The target is a glutathione S-transferase family protein from Pseudomonadota. Its binding site is a largely hydrophobic helical surface, edged by arginines and by loops that include the C-terminal tail.

Target sequence: MIDRRIEAEGFASVMEAIRNTVAGLKDCAIAGPHSYAQIQDLIARSKQRVANFYSDLEQSLKTSAYVAGKGFSVADITTLVTIDFAINAISMPIPETAEAVKTWYAKVAARPSSQA

The binder is a nanobody that starts as: DVQLQESGGGLVQAGGSLRLSCAASGSISSFILMGWWRQAPGKEREFVARIDMLGLTKLADSVKGRFTISIDSAENTLALQMNRLKPEDTAVYYCFAASGSMYWGQGTQVTVSS

In silico complex, binder last:
């Protein structure tokens, strides 16, 4: 359940910003077999959605050690990938005020299994 | 809805080679990122290799110089060439792809005997 929320609210927003920005994805702004033109104005809203994703993740991680609960799982991996795309592809680092996300990120990224 | 299917796993002696393939139900060129992760018994799933839509690759330090990741556009597959295999490489290997969503394969077992 939480994995699908991370994908729908976090990853989809990051990918929306990427796919509408990258010139090589002209007419491929939405993944799939059909053509969709890039919409430049959508990038700003996508980034707004990414900021909201960080805020929601912050609230969740205040009461949960890992994304899906008490232990490290695939949900933490998919969240880490989402945040790495946000940082590297659309220049949206973890907000300074997101202490739980930063603490979680440091913990998860330090694991040898997560050295992506 | 994208489906990923791994193949090419099996039993191999240390020092040997295997080539894993990942077939995608949609066009592989539509992914921004594809890669391989692995999970050994009793361990967390860990990163192995990735390739992005620009062809840029990254490999985990533990496999650099031994593994090569590539895309075969004609076959619509992602490949992982694994050389000089070690018992420590024993794991279930999972294909990963990212586009508008994130997709995982069901995994293929690789067993390296000493």
């Amino acid at each position: 359940m939480i994995d699908r929320r991370i994908e729908a609210e976090g990853f989809a927003s990051v990918m929306e910003a990427i796919r509408n920005t990258v010139a090589g994805l002209k007419d491929c702004a939405i993944a799939g077999p059909h053509s969709y033109a890039q919409i430049q104005d959508l990038i700003a809203r996508s980034k707004q959605r990414v900021a909201n994703f960080y805020s929601d993740l912050e609230q969740s991680l205040k009461t949960s050690a890992y994304v899906a609960g008490k232990g490290f799982s695939v949900a933490d991996i998919t969240t880490l990938v989402t945040i790495d795309f946000a940082i590297n592809a659309i220049s949206m680092p973890i907000p300074e005020t997101a202490e739980a996300v930063k603490t979680w990120y440091a913990k998860v990224a330090a694991r040898p299994s997560s050295q992506a | 809805d994208v489906q990923l299917q791994e193949s090419g796993g099996g039993l191999v002696q240390a020092g040997g080679s295997l080539r894993l393939s990942c077939a995608a139900s949609g066009s592989i060129s539509s992914f921004i990122l594809m890669g391989w992760w692995r999970q050994a018994p009793g361990k967390e799933r860990e990163f192995v290799a990735r390739i992005d839509m620009l062809g840029l690759t990254k490999l985990a330090d533990s496999v650099k110089g031994r593994f090569t990741i590539s895309i075969d556009s004609a076959e619509n597959t992602l490949a992982l060439q694994m050389n000089r295999l070690k018992p420590e490489d024993t794991a279930v290997y999972y294909c990963f792809a990212a586009s508008g969503s994130m997709y995982w394969g069901q995994g293929t077992q690789v067993t390296v005997s000493s």

Numbering is sequential along each chain and follows no antibody scheme. Mutations are always in the binder, and each design is compared with its parent, the best design so far. Every structure and binding effect here is computed, not measured.

## Design 1

In CDR3, M102 packs against target E7, F11, T78 and V81, while S99 and S101 only graze the surface around target F11. What do S99R, S101R and M102Q do together?

Result: The design comes out behind in the prediction, with no reliable pose. Added charge and polarity may suit this hydrophobic patch poorly, but the mutations cannot be separated.

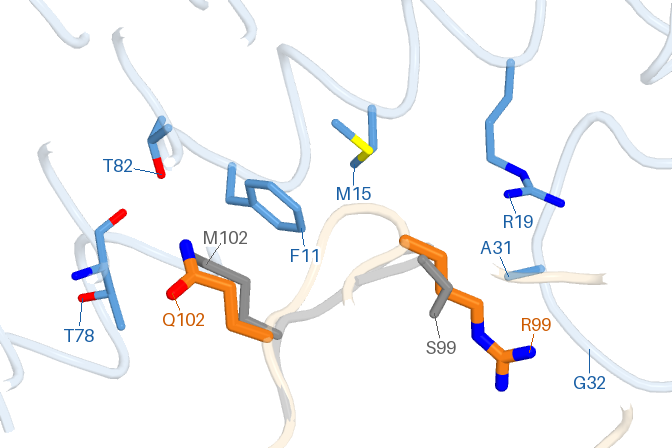
M102Q and S99R are overlaid on the parent's pose near target F11, R19 and T78, with old side chains gray, new ones orange and target residues blue. Each close-up shows one of several predicted models, with close polar atoms joined by dashes; only those that persist from model to model count as bonds in the text.

## Design 2

A98 in CDR3 rests on target F11. How does the aromatic replacement A98Y fare?

Result: It is a poorer predicted binder and cannot be placed with confidence. Tyrosine may need more room than this position offers.

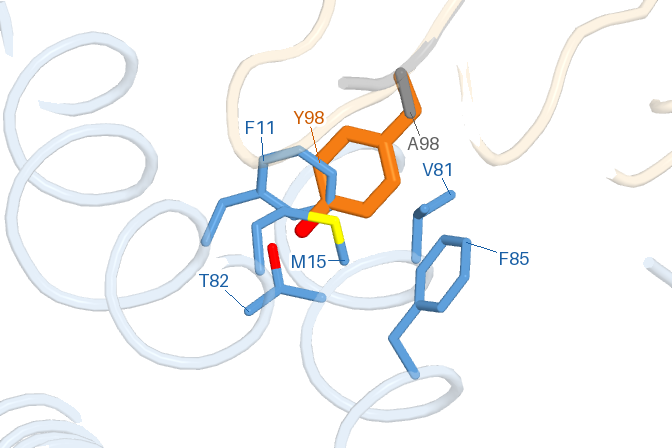
A98Y is overlaid near target F11, M15 and V81.

## Design 3

K58 in CDR2 touches target A116 and hydrogen-bonds to its backbone. What follows from K58G?

Result: The prediction puts it behind, and its pose is uncertain. Removing the lysine side chain probably releases a hold on the target's tail.

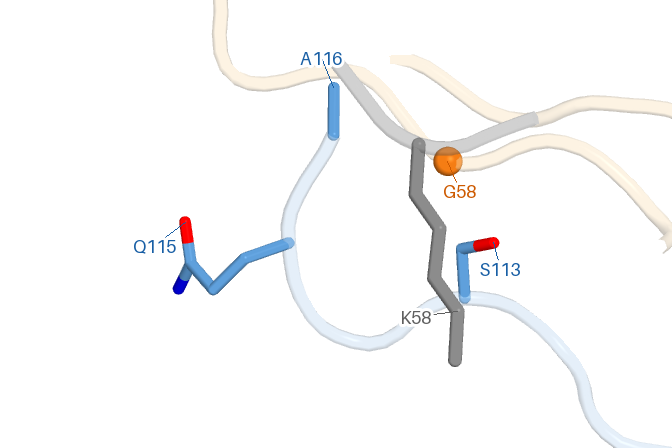
K58G is shown with target S113, Q115 and A116.

## Design 4

What happens when A98D puts an acid in place of the alanine against target F11?

Result: This design comes out behind in the prediction, without a settled pose. Burying a carboxylate beside a phenyl ring likely strips away its water with no compensating partner.

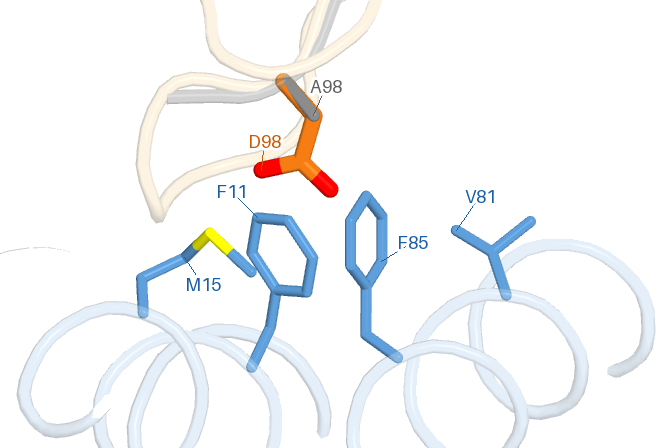
A98D is overlaid near target F11, V81 and F85.

## Design 5

S30 in CDR1 brushes target R19, A98 contacts target F11, and S99 lightly touches both. How do S30G, A98D and S99L fare?

Result: They give a poorer predicted binder with no dependable pose. A98D is unfavorable alone, and its companions fail to rescue it.

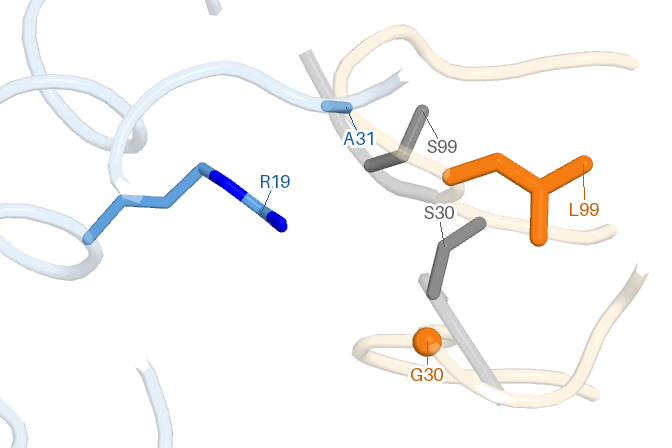
S30G and S99L are overlaid near target R19 and A31.

## Design 6

I32 in CDR1 contacts target M15, R19 and F85. S101 grazes target F11, and M102 lies against target E7, F11, T78 and V81. What do I32L, S101R and M102G do?

Result: The design comes out ahead in the prediction and becomes the parent. L32 packs against target M15 and I18, while R101 and G102 only skim target F11. In the framework, W37 gains a hydrogen bond to the backbone of target S113 as E44 and F47 lose theirs to that residue. Shedding methionine's bulk may let the binder settle differently, though no single mutation can be credited.

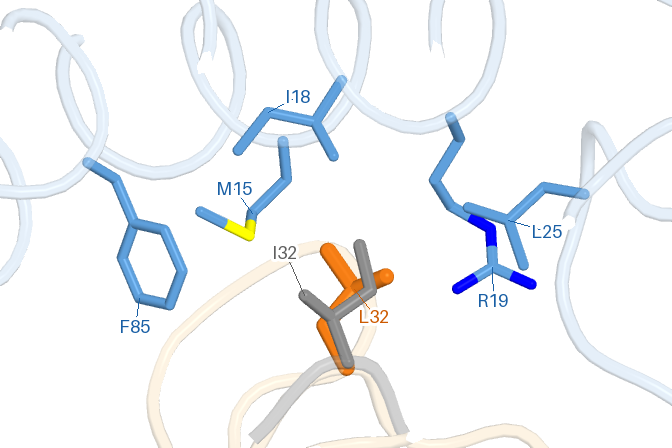
I32L is shown with target M15, I18, R19 and F85.

## Design 7

L32 now contacts target M15 and I18, K58 hydrogen-bonds to the backbone of target Q115 and A116, and G102 skims target F11. What comes of L32M, K58S and G102Q?

Result: This is a far poorer predicted binder, with no reliable pose. Losing the lysine's bonds may contribute, as with K58G.

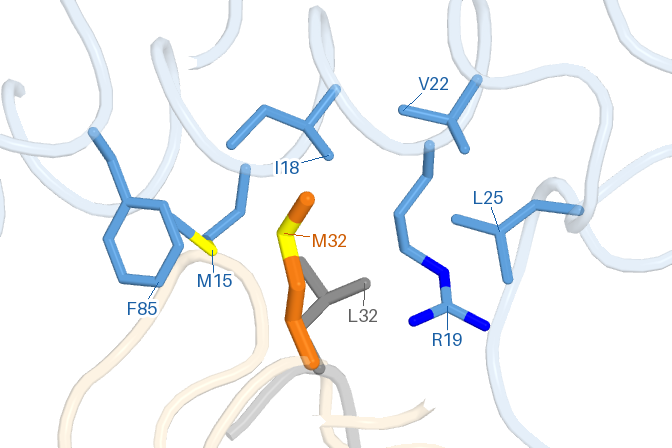
L32M is overlaid near target M15, I18 and F85.

## Design 8

I28 in CDR1 has no steady contact, L32 meets target M15 and I18, and G102 brushes target F11. How do I28V, L32I and G102Q compare with the parent?

Result: They come out far behind in the prediction. The pose is uncertain, so contacts cannot show which mutation is responsible.

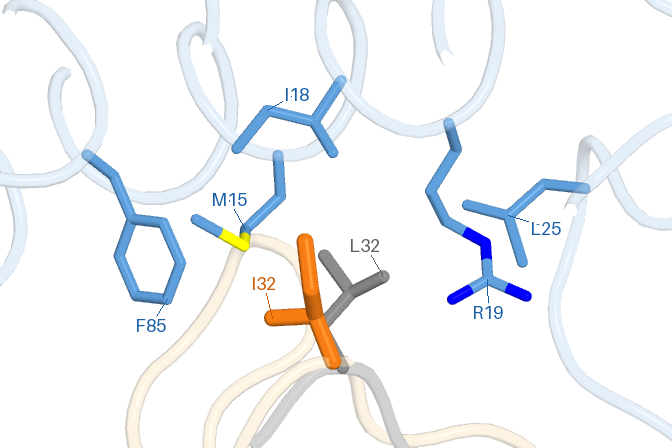
L32I is overlaid near target M15, I18 and R19.

## Design 9

G100 in CDR3 lightly touches target F11, A12 and M15. What does G100R do?

Result: It gives a far better predicted binder and is carried forward. R100 packs against target A8 and F11, suggesting that its long side chain covers surface glycine cannot reach. L32 gains target V81 and T82, and the S29 backbone hydrogen-bonds to target R19. Some contacts go, including that of L33 with target F85.

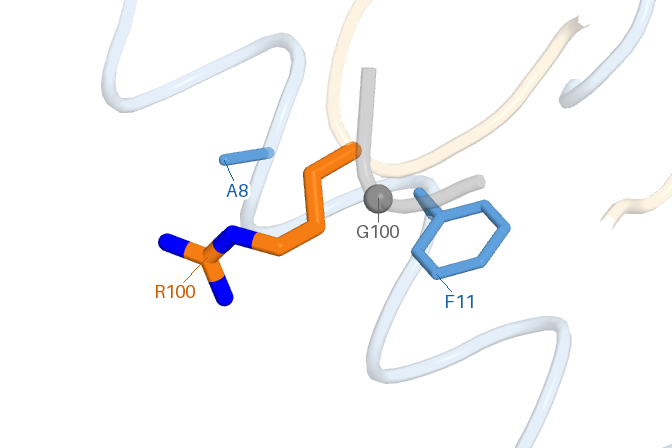
G100R is shown with target A8 and F11, the old binder overlaid on the new pose.

## Design 10

L32 now nestles among target F11, M15, V81, T82 and F85. What is the effect of swapping it for its isomer, L32I?

Result: The design falls far behind in the prediction. The pose shifts, I32 contacts target M15, I18, R19 and F85, and R45 loses its backbone bond to target S113. Isoleucine branches closer to the backbone and probably cannot reach target F11 and V81 as leucine does.

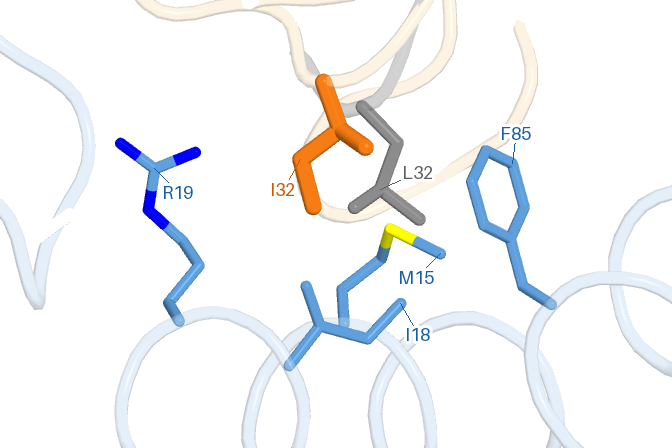
L32I is shown with target M15, I18, R19 and F85, the old binder overlaid on the new pose.

## Design 11

L54 in CDR2 contacts target L25, K58 bonds to the target's tail, and S99 grazes target F11 and T78. What do L54Y, K58Y and S99M yield?

Result: They yield a poorer predicted binder in a shifted pose. Y54 only brushes target V22, Y58 rests on target Q115 without the hydrogen bonds, and M99 meets target A31. The larger residues may displace L32, which loses target F11 and V81.

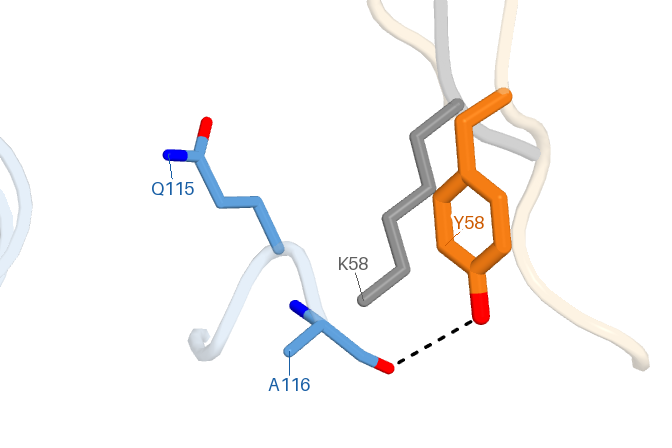
K58Y is shown with target Q115 and A116.

## Design 12

M53 in CDR2 lies against target M15, I18 and R19. How does M53L fare?

Result: It comes out ahead in the prediction and becomes the parent. L53 packs against target M15 and F85, and W37 gains target A116, although L32 loses target T82. The more compact, less flexible leucine likely fits this hydrophobic patch better.

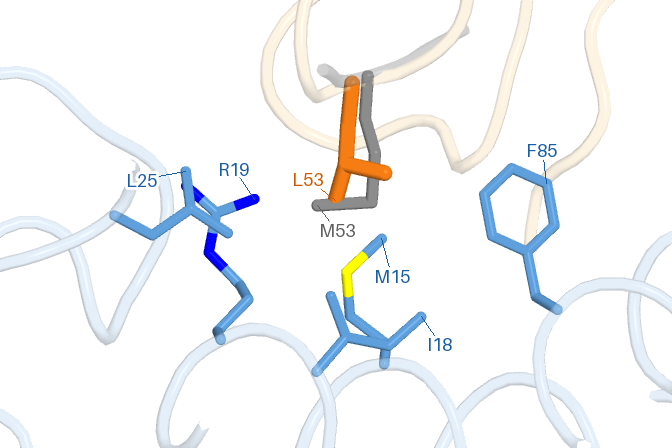
M53L is shown with target M15, I18, R19 and F85.

## Design 13

L33 in CDR1 contacts target V81, F96 in CDR3 covers target V74 and I77, and A98 skims target F11 and V81. What follows from L33A, F96L and A98R?

Result: Predicted binding is far poorer, with no settled pose. Shrinking two hydrophobic residues while adding a bulky charge plausibly disrupts the central packing.

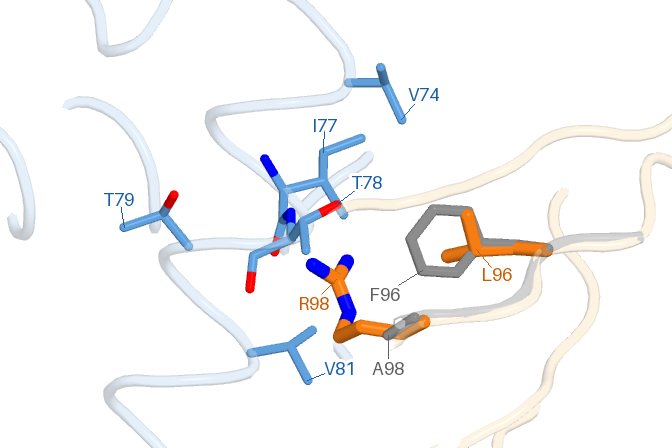
A98R and F96L are overlaid near target V74, I77 and V81.

## Design 14

S29 in CDR1 hydrogen-bonds through its backbone to target R19. What does S29D do?

Result: It comes out far behind in the prediction. D29 makes no steady contact, and R101 loses its packing against target R4. An acid near an arginine need not form a salt bridge, and here it may unsettle the loop.

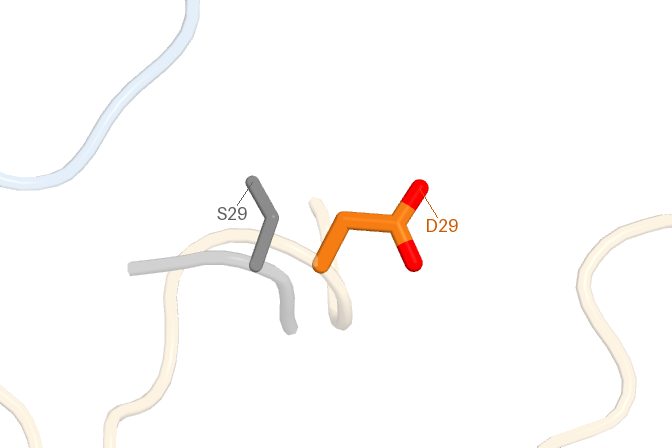
S29D is shown with the old binder overlaid on the new pose and no target residue close enough to draw.

## Design 15

The G102 backbone now hydrogen-bonds to target T78. What happens with G102I?

Result: The design is a far poorer predicted binder and cannot be placed reliably. A bulky side chain probably prevents the backbone from approaching the helix so closely.

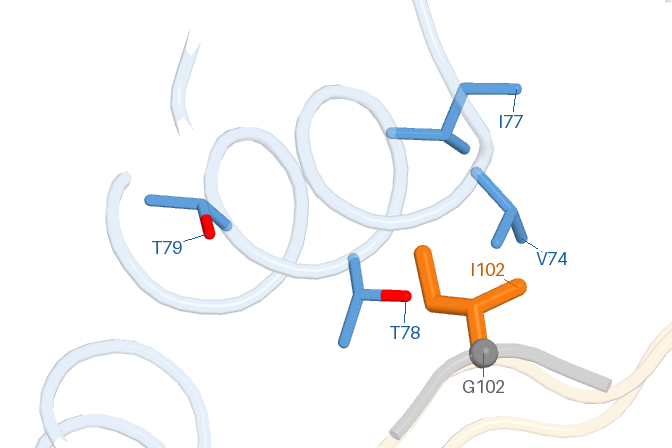
G102I is overlaid near target V74, I77 and T78.

## Design 16

L32 contacts target F11, M15, V81 and F85, while S99 grazes target F11 and T78. How do L32I and S99Q fare?

Result: The prediction puts them far behind. In a shifted pose, I32 trades target F11 and V81 for R19, and Q99 makes only glancing contacts. The resemblance to design 10 suggests that isoleucine accounts for much of the loss.

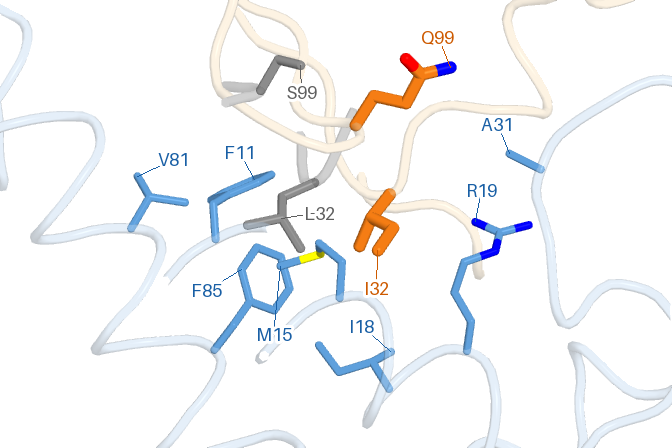
L32I and S99Q are shown with target F11, M15, R19 and F85.

## Design 17

S29 has its backbone bond to target R19, and S99 lightly touches target F11 and T78. What do S29D and S99G do together?

Result: They give a better predicted binder, the new parent. D29 keeps the backbone bond, G99 makes the same light contacts, and A98 now packs against target V81. Only S99G separates this from design 14, so glycine makes the difference when D29 is present, perhaps by letting CDR3 relax. Its effect alone is untested.

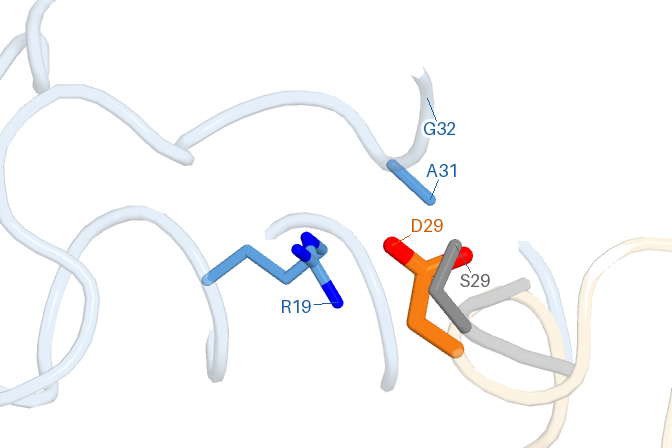
S29D is shown with target R19, A31 and G32.

## Design 18

L53 contacts target M15 and F85, G99 skims target F11 and T78, and G102 bonds to target T78. What comes of L53F, G99R and G102I?

Result: The design comes out far behind in the prediction, and the pose shifts. F53 meets target I18, V22 and L25, R99 reaches target A31, and I102 covers target F11, T78 and V81. This packing apparently cannot repay the lost backbone bonds at binder positions 29 and 102, or the withdrawal of L32 from target F11 and V81.

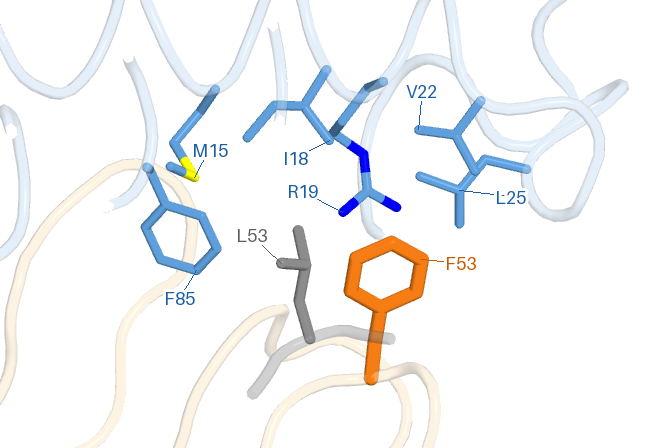
L53F is shown with target I18, V22, L25 and F85.

## Design 19

L32 sits among target F11, M15, V81 and F85, G99 brushes target F11 and T78, and G102 bonds to target T78. How do L32I, G99R and G102R fare?

Result: They make a far poorer predicted binder with an uncertain pose. L32I is costly alone, and replacing both glycines with arginine may add crowding.

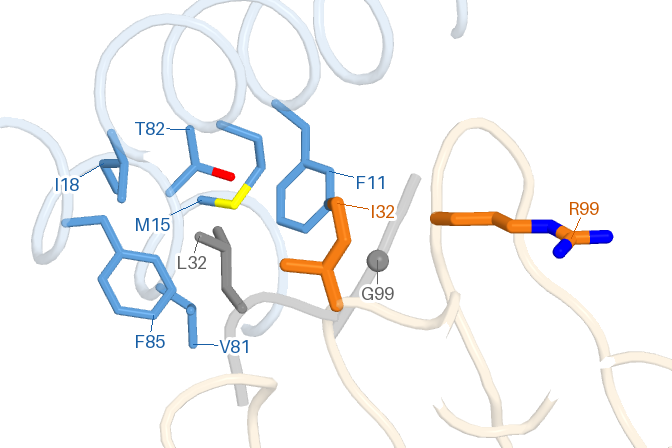
L32I and G99R are shown with target F11, M15, V81 and F85.

## What the target wants

Design 17 is the best overall and comes out far ahead of the start in the prediction, with a confidently modelled interface. It carries S29D, I32L, M53L, S99G, G100R, S101R and M102G.

Final sequence: DVQLQESGGGLVQAGGSLRLSCAASGSIDSFLLMGWWRQAPGKEREFVARIDLLGLTKLADSVKGRFTISIDSAENTLALQMNRLKPEDTAVYYCFAAGRRGYWGQGTQVTVSS

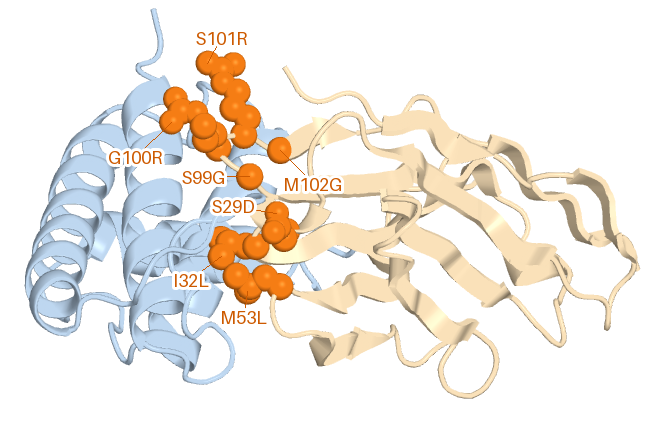
The final complex shows the target in pale blue and the binder in pale orange, with mutated side chains as orange spheres.

The predictions favor closely fitted hydrophobic residues at the center. Leucine at binder position 32 reaches target F11, M15, V81 and F85, and leucine at 53 joins it on target M15 and F85. L33 and a small A98 cover target V81, while the aromatic F96 and W104 meet target V74.

In CDR3, they favor a long arginine at 100, lying on target A8 and F11, with glycines at 99 and 102, the latter bonding through its backbone to target T78. Polar contacts hold the edges: K58 and the framework hydrogen-bond to the target's tail, E44 forms a salt bridge with target R111, and the backbone at binder position 29 bonds to target R19.

The predictions disfavor isoleucine at binder position 32, bulk or charge at 98, a large side chain at 102, loss of K58, and aspartate at 29 without glycine at 99.